# Side-chain replacements in a minibinder against a DUF3800 protein

The surface covered by the binder ran across several β-strands of the target, a DUF3800 domain-containing protein from Sphingobacteriaceae, and extended to its C-terminal helix and tail. Aromatic and aliphatic side chains lay along the strands, bordered by acidic loops. The binder was a helical miniprotein of 63 residues.

Target sequence: MSALYDIEKADDGTSYKFTTTSGLVYVAYFTEFILLDVNGEEIQVVSFGFACDRPDETKRHDSRVKLTIIHIVEEFFATQSDEALLYMCMDGDGKGRNRYITFGRWFREAGGLLEKYNFASRDPKARFYSSIILSSSNPQKQRMIDAFYYTINYWGL

Starting binder sequence: LFEEVIKALKELSKEYRKELRKIIRRARRRGPSSIKSSRTRRKIRFVFRRFFREMFELLNKLF

Predicted starting complex, target first:
Amino acid sequence: MSALYDIEKADDGTSYKFTTTSGLVYVAYFTEFILLDVNGEEIQVVSFGFACDRPDETKRHDSRVKLTIIHIVEEFFATQSDEALLYMCMDGDGKGRNRYITFGRWFREAGGLLEKYNFASRDPKARFYSSIILSSSNPQKQRMIDAFYYTINYWGL
Amino acid sequence: LFEEVIKALKELSKEYRKELRKIIRRARRRGPSSIKSSRTRRKIRFVFRRFFREMFELLNKLF
Repeated sequence: MSALYDIEKADDGTSYKFTTTSGLVYVAYFTEFILLDVNGEEIQVVSFGFACDRPDETKRHDSRVKLTIIHIVEEFFATQSDEALLYMCMDGDGKGRNRYITFGRWFREAGGLLEKYNFASRDPKARFYSSIILSSSNPQKQRMIDAFYYTINYWGL
Repeated sequence: LFEEVIKALKELSKEYRKELRKIIRRARRRGPSSIKSSRTRRKIRFVFRRFFREMFELLNKLF
């Protein structure tokens, strides 16, 4: 049996959905985003995130959710290897930090060719957590990493 | 619910791009150093802050 949940593409063509055995519906979404470098030049990235329709009903760790989300990310990079993902978690419900740490652990355990660079907001009134994720072989890797930090720290967050 | 929020995120991203490009284009017409001026940086910062606030408000609807 596959350890992954069955993944279906949503009607918008850029999101992916799956339903757990307990009936929770997850969506993984990809949307366009722009970083700026120090010279004001645009750098195209993809904003990535995932959500559950009933987050209060998660009972305990479902390792198939982890495996399915990681697979969706790996498939994205398999077909779009020169892109970068911007992962942003807000802490409006008080659980953003935990999702951020858990997602980071998943990437370390995977041990693939993807790299992840992290930022956490220092403002206690506006906590959010973000990462840029990209391939080790991305030809614009350092430029994207630099623009991520400049955009987050320098331009607006 | 998910589809409506995702569509709204895409439209917000398009609006943000258009506004950002206008600021940069006007600054470049004044000269290449104008991109780094404090006035231009403040305008760019305002756009990013508004965009992120609105984006986070939309994402809150998913949780």

Every structure and effect on binding described here came from computation rather than experiment. Each trial was made from, and compared with, the best design so far, termed the baseline.

## Trial 1: K36V/R41K

Predicted affinity decreased with K36V/R41K, and the starting design remained the baseline. In binder helix 2, Lys36 had grazed target Val38 and Asn39, whereas valine brushed only Val38. In helix 3, Lys41 preserved the arginine's hydrogen bond to target Tyr154 and its packing against Tyr154 and Trp155. These small differences did not readily explain the decrease.

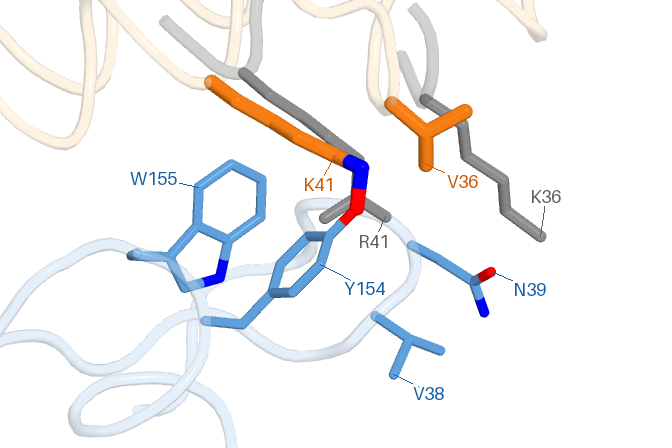
R41K and K36V near target Val38, Asn39, Tyr154 and Trp155, with old side chains in gray, new ones in orange and target residues in blue. Here and below, any dashes link polar atoms that lie close in one sampled model; the description keeps to bonds found in a majority of the models.

## Trial 2: K10R/F56L

K10R/F56L was predicted to be tolerated but was not carried forward. Arg10, in binder helix 1, kept the lysine's hydrogen bond to target Thr14 and added a salt bridge to Asp12, a bond to the Phe30 backbone and contact with Thr31. In helix 3, Phe56 had touched target Met88, Met90 and Phe128, while the smaller leucine reached only Met90. Gains and losses may have cancelled.

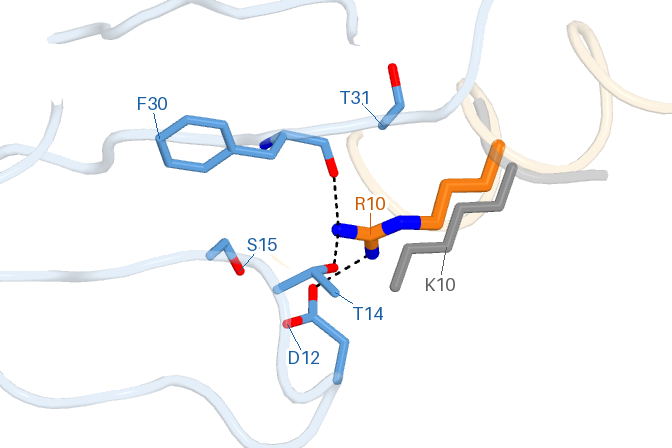
K10R beside target Asp12, Thr14, Phe30 and Thr31.

## Trial 3: R28M/L59F

The modelled interface deteriorated with R28M/L59F, which was discarded. Neutral methionine could not sustain the salt bridge from Arg28, in binder helix 1, to target Glu41. In helix 3, Phe59 rested against target Tyr29 as leucine had. The lost charge pair was a plausible cause, although the bulkier ring may have contributed.

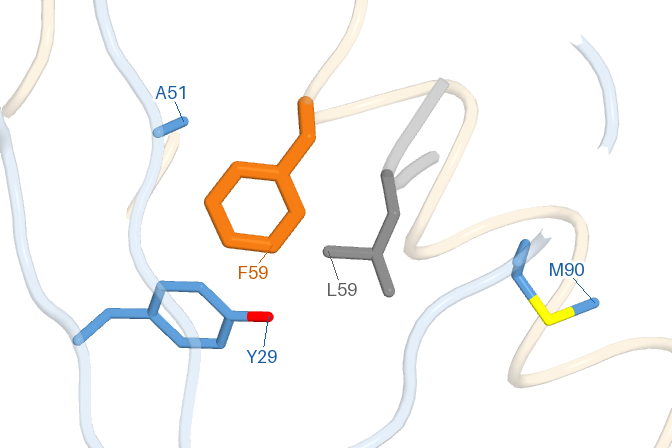
L59F with target Tyr29, Ala51 and Met90.

## Trial 4: K10L/Y16S

K10L/Y16S, both in helix 1, left predicted affinity about the same, and the baseline stood. Binder Leu10 exchanged a hydrogen bond to target Thr14 for packing against Thr14 and Thr31. Binder Ser16 met target Phe33, whereas tyrosine had only skimmed Ile34. Neither original side chain appeared essential in this design.

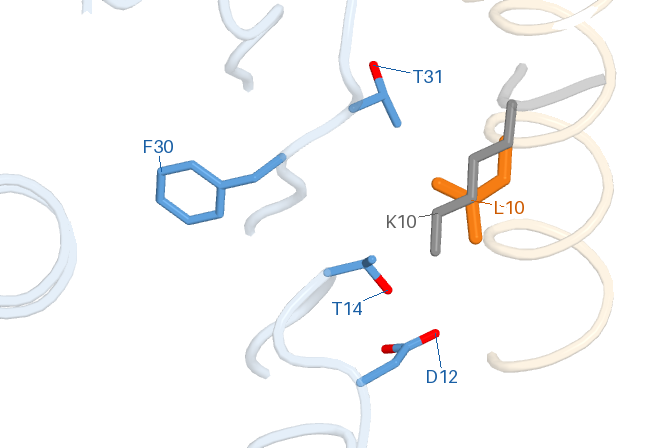
K10L near target Asp12, Thr14, Phe30 and Thr31.

## Trial 5: L20F/F48R

L20F/F48R was predicted to be damaging and was dropped. Phe20, in binder helix 1, maintained the leucine's contact with target Leu36. In helix 3, Phe48 had lain against target Leu36, Thr151 and Trp155, but arginine retained only Thr151. A long, charged side chain may have suited this largely nonpolar patch poorly, though its effect was not isolated.

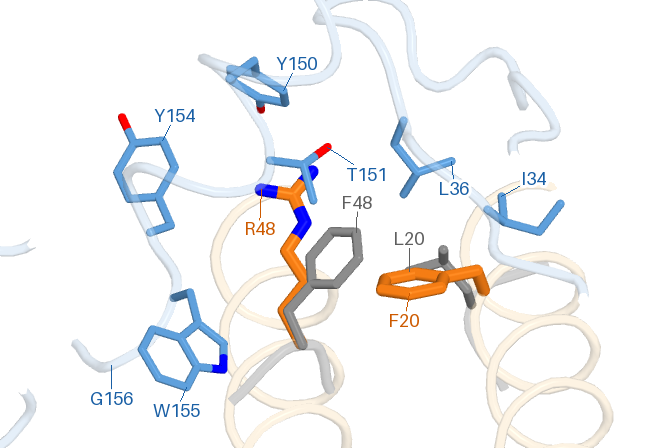
F48R and L20F among target Ile34, Leu36, Thr151 and Trp155.

## Trial 6: R45K/F48A

Predicted affinity was essentially unchanged by R45K/F48A, and neither helix 3 replacement was kept. Binder Lys45 lost the arginine's packing against target Trp155, while Ala48 touched Trp155 but no longer reached Leu36 or Thr151. Binder Phe52 gained contacts with target Phe128 and Trp155, perhaps compensating. The ring at position 48 thus seemed dispensable.

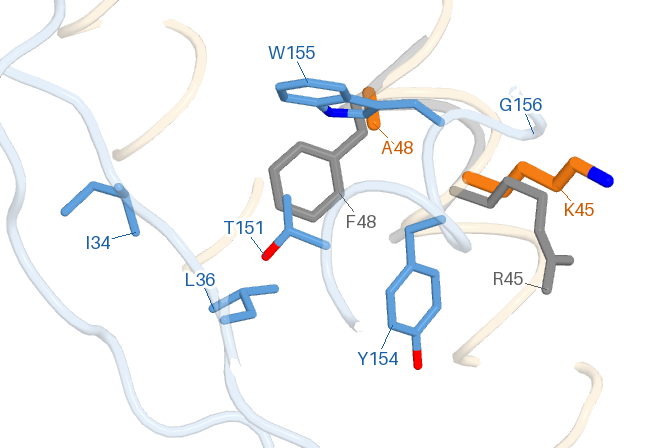
F48A and R45K beside target Leu36, Thr151, Tyr154, Trp155 and Gly156.

## Trial 7: I6T/F48N

With I6T/F48N, predicted affinity was far higher, and this design became the baseline. In binder helix 1, Ile6 had contacted target Tyr29; threonine instead lay against Ala10 and Ser15 and hydrogen-bonded to the serine. In helix 3, Asn48 left the phenylalanine's partners for target Phe33 and Leu157 and bonded to the Gly156 backbone.

The binder also settled into a different position, bringing its Phe2 against target Glu8, Ala10 and Ser15. Short polar side chains can pack closely while satisfying hydrogen bonds, which may have favored this arrangement, but neither replacement could be credited alone.

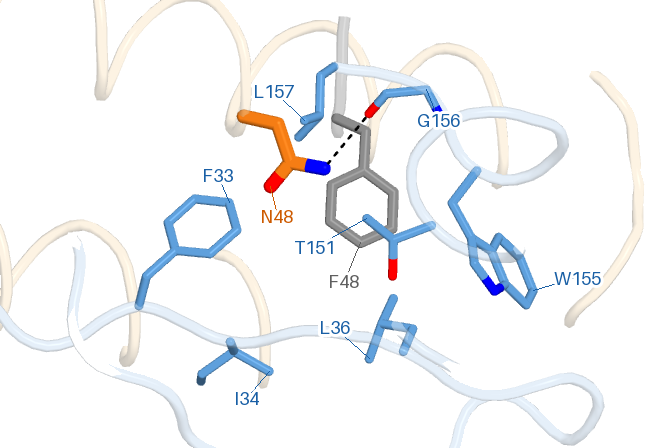
F48N with target Phe33, Leu36, Trp155, Gly156 and Leu157.

## Trial 8: E3Y/R45T

E3Y/R45T made little difference to predicted affinity and was not retained. In binder helix 1, Tyr3 still touched target Ala10 and Asp11; it removed a negative charge near Glu8 and Asp11 but forfeited a hydrogen bond to the Asp11 backbone, possibly an even trade. In helix 3, Thr45 kept the arginine's contact with target Gly156 and bonded to the Trp155 backbone.

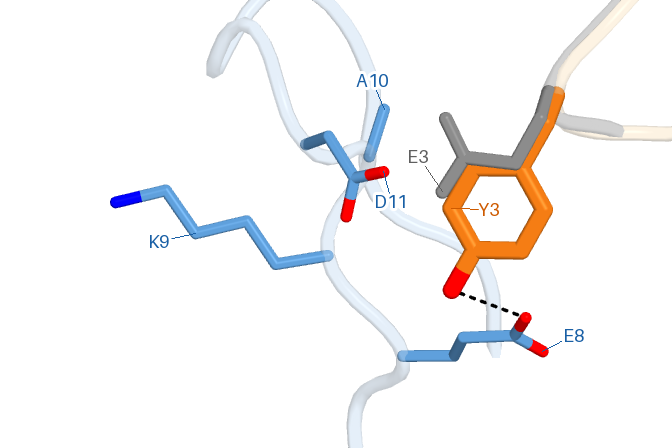
E3Y alongside target Glu8, Lys9, Ala10 and Asp11.

## Trial 9: M55A/F63D

M55A/F63D sharply decreased predicted affinity and was rejected. Shortening Met55, in binder helix 3, removed its contact with target Tyr29. The binder's terminal Phe63 had covered target Val25, Val27, Ala51, Cys52 and Asp53, whereas aspartate paired with Arg99. The binder moved, and its Phe2 left target Glu8, Ala10 and Ser15. The salt bridge apparently could not replace the lost packing.

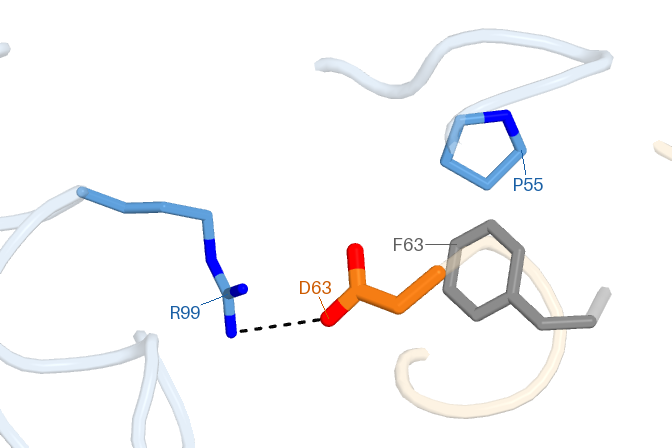
F63D near target Pro55 and Arg99, with the old binder superimposed on the new pose.

## Trial 10: Y16L/F51V

Under Y16L/F51V the modelled interface deteriorated greatly, so the baseline held. Leu16, in binder helix 1, still touched target Phe33 but lacked the tyrosine's hydrogen bond to the Ile34 backbone. In helix 3, Phe51 had also met target Phe33, while valine found no lasting partner. Reduced aromatic cover of this strand was a possible explanation.

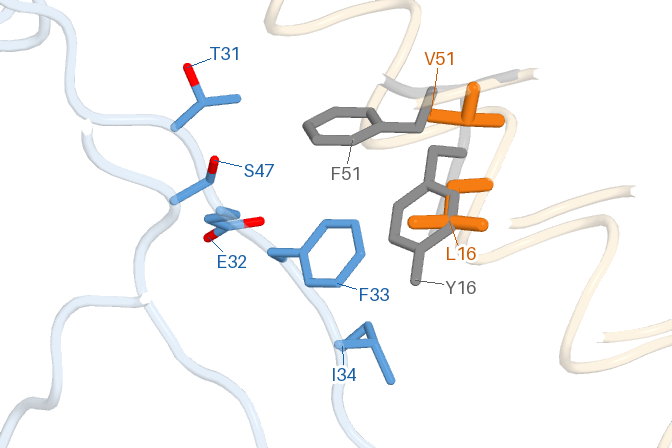
Y16L and F51V around target Thr31, Phe33 and Ile34.

## Trial 11: Y16F/R17I

The helix 1 pair Y16F/R17I was predicted to be tolerated, without displacing the baseline. Binder Phe16 lay against target Phe33 and Ile34 but lost the hydrogen bond. Binder Ile17 kept the arginine's packing against target Glu32 and Ile34 without its salt bridge to Glu32. Both polar interactions seemed expendable, which pointed tentatively to F51V in the preceding trial.

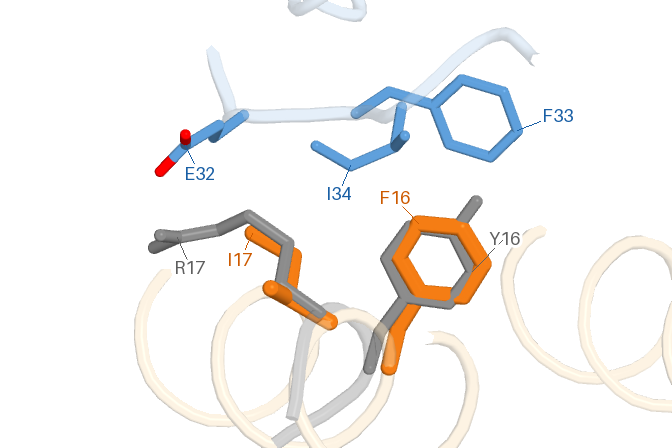
R17I and Y16F beside target Glu32, Phe33 and Ile34.

## Trial 12: F2H/I44M

Predicted affinity was much lower for F2H/I44M, which was set aside. Phe2, at the start of binder helix 1, had spanned target Glu8, Ala10, Ser15, Tyr16, Lys17 and Val27. The smaller, more polar histidine bonded to Ser15 but packed only against Val27. In helix 3, Met44 kept target Leu36 and exchanged Trp155 for Tyr154. Diminished packing at position 2 probably contributed.

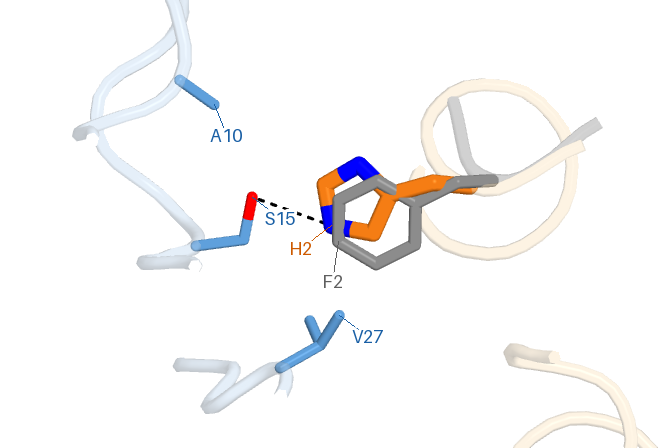
F2H with target Ala10, Ser15 and Val27, the old binder overlaid on the new pose.

## Trial 13: R45N/F56W

R45N/F56W, in helix 3, was predicted to be strongly damaging and went no further. Binder Asn45 traded contact with target Gly156 for Trp155 and a bond to the Tyr154 backbone. Binder Trp56 lay against target Arg99 instead of Met90, and the distant binder Glu3 lost its hold on target Ala10 and Asp11. The larger indole may have disturbed the binder's seating.

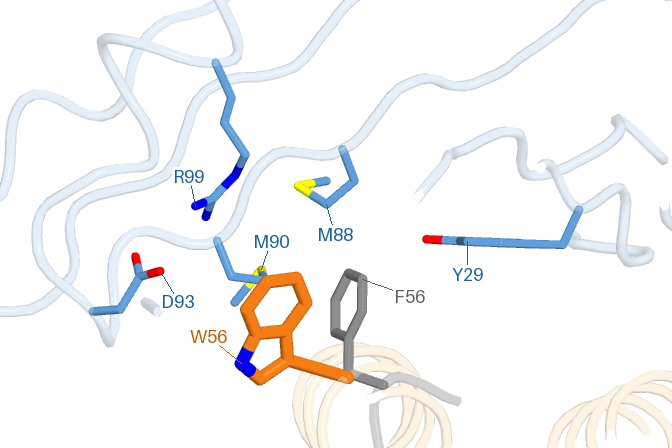
F56W near target Tyr29, Met88, Met90 and Arg99.

## Trial 14: E3N/R17K

Predicted affinity increased with E3N/R17K, and both helix 1 replacements entered the baseline. Binder Asn3 hydrogen-bonded to both the backbone and side chain of target Asp11, without the glutamate's like charge. Binder Lys17 preserved the arginine's packing and its salt bridge to target Glu32, adding a bond to Gln44. Binder Thr6 lost its bond to target Ser15. Unlike tyrosine earlier, asparagine relieved repulsion while keeping hydrogen bonds, a plausible benefit that could not be separated from the lysine's.

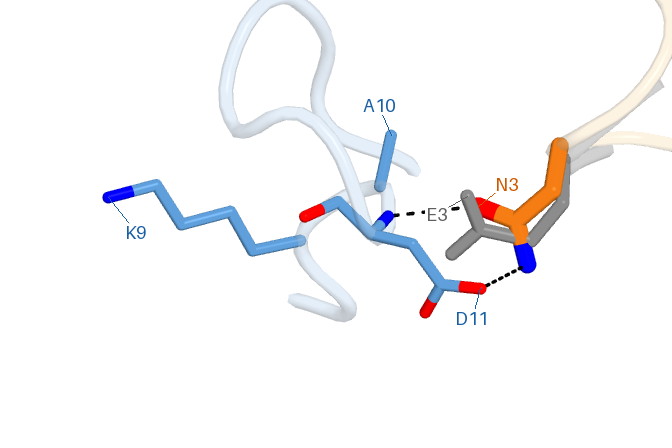
E3N beside target Lys9, Ala10 and Asp11.

## Trial 15: F51T/F63M

F51T/F63M gave far lower predicted affinity and was not adopted. Phe51, in binder helix 3, had rested on target Thr31 and Phe33, but threonine made no persistent contact. The terminal Met63 retained the phenylalanine's target partners, Val27, Ala51, Cys52 and Asp53. The contacts therefore implicated position 51, although a flexible methionine might also have substituted poorly for a ring.

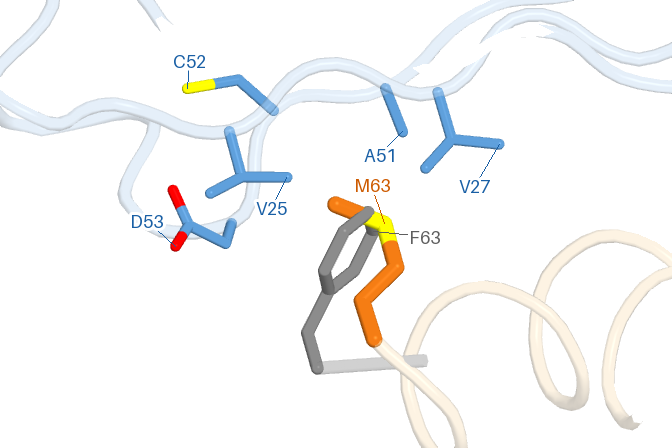
F63M against target Val25, Val27, Ala51, Cys52 and Asp53.

## Trial 16: L9P/L62F

After L9P/L62F the modelled interface deteriorated, leaving the baseline in place. Binder Leu9 had only marginal contact with target Tyr29 and Thr31, and proline with Thr31 alone; lacking a backbone amide hydrogen, proline may have strained helix 1. In helix 3, Phe62 lost the leucine's contact with target Val27, offering another explanation.

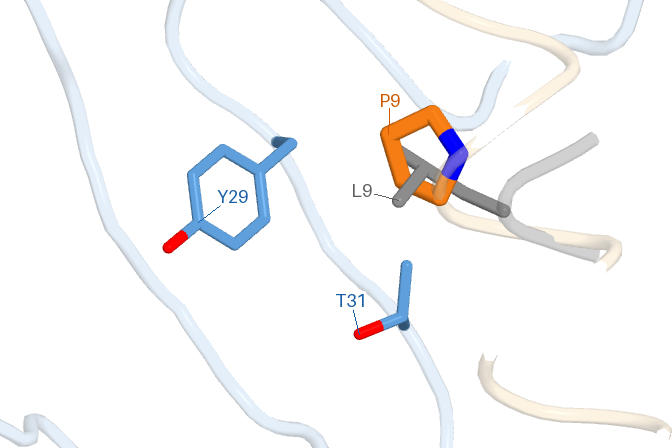
L9P near target Tyr29 and Thr31.

## Trial 17: F2L/F51L

F2L/F51L lowered predicted affinity and was discarded. In binder helix 1, Leu2 kept most of the ring's target partners and gained Lys9, but fell short of Val27. In helix 3, Leu51 held target Phe33 and lost Thr31. Leucine seemed to supply hydrophobicity without enough reach at one or both sites.

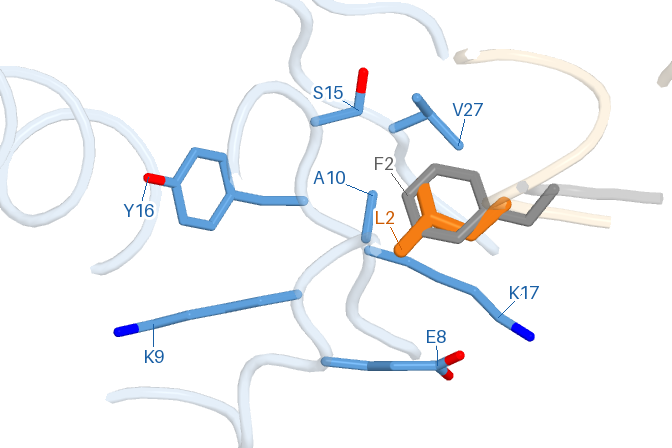
F2L among target Glu8, Ala10, Ser15, Tyr16, Lys17 and Val27.

## Trial 18: F52L/M55T

F52L/M55T, both in helix 3, was predicted to be severely damaging and was not kept. Binder Leu52 retained target Phe33 and Met88 but lost Met90, as did binder Phe56. Binder Thr55 still met target Tyr29, though with less nonpolar surface to offer than methionine. Uncovering Met90 and covering Tyr29 less well may both have mattered.

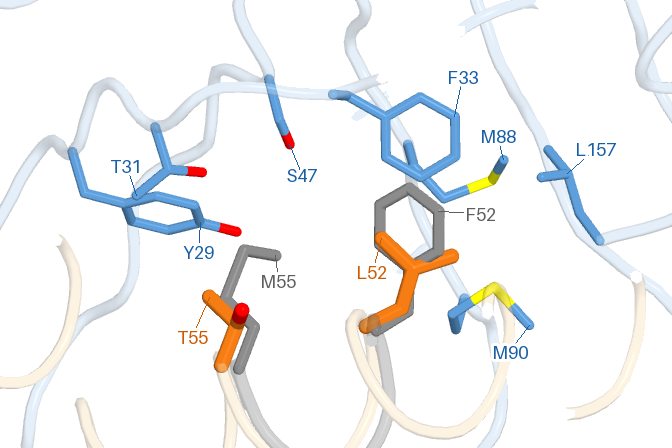
F52L and M55T with target Tyr29, Phe33, Met88 and Met90.

## The final design: E3N/I6T/R17K/F48N

The best design was that of trial 14, combining I6T/F48N with E3N/R17K. Its predicted affinity was far higher than that of the starting binder, and its interface was modelled with confidence.

Final binder sequence: LFNEVTKALKELSKEYKKELRKIIRRARRRGPSSIKSSRTRRKIRFVNRRFFREMFELLNKLF

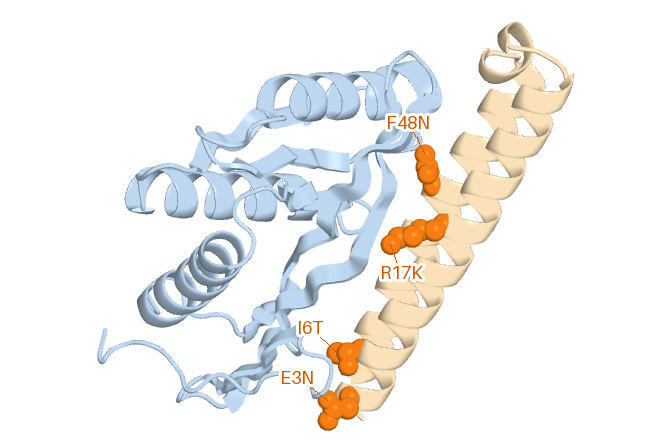
The whole final complex, with the target in pale blue, the binder in pale orange and side chains differing from the start as orange spheres.

Because replacements came in pairs, the preferences of individual positions remained inferences. The predictions favored large hydrophobic binder residues over the target's strands: Phe2 between target Ala10 and Val27, Phe51 on Thr31 and Phe33, Phe52 on Phe33, Met88 and Met90, Met55 on Tyr29, and Phe63 around Val27 and Ala51. Beside the target's loops they favored small, neutral polar residues, with binder Asn3 at target Asp11, Thr6 at Ala10 and Ser15, and Asn48 at the Gly156 backbone. Binder Lys17 and Arg28 complemented target Glu32 and Glu41, although the charge at 17 appeared optional, and position 10 accepted varied side chains in the starting design.

The predictions disfavored designs that shrank the main hydrophobic side chains or made them polar, as well as those carrying arginine at 48, tryptophan at 56 or proline within helix 1. Overall, they favored a binder that kept the target's strands well covered and met its acidic loop and C-terminal tail with short, uncharged hydrogen-bonding groups.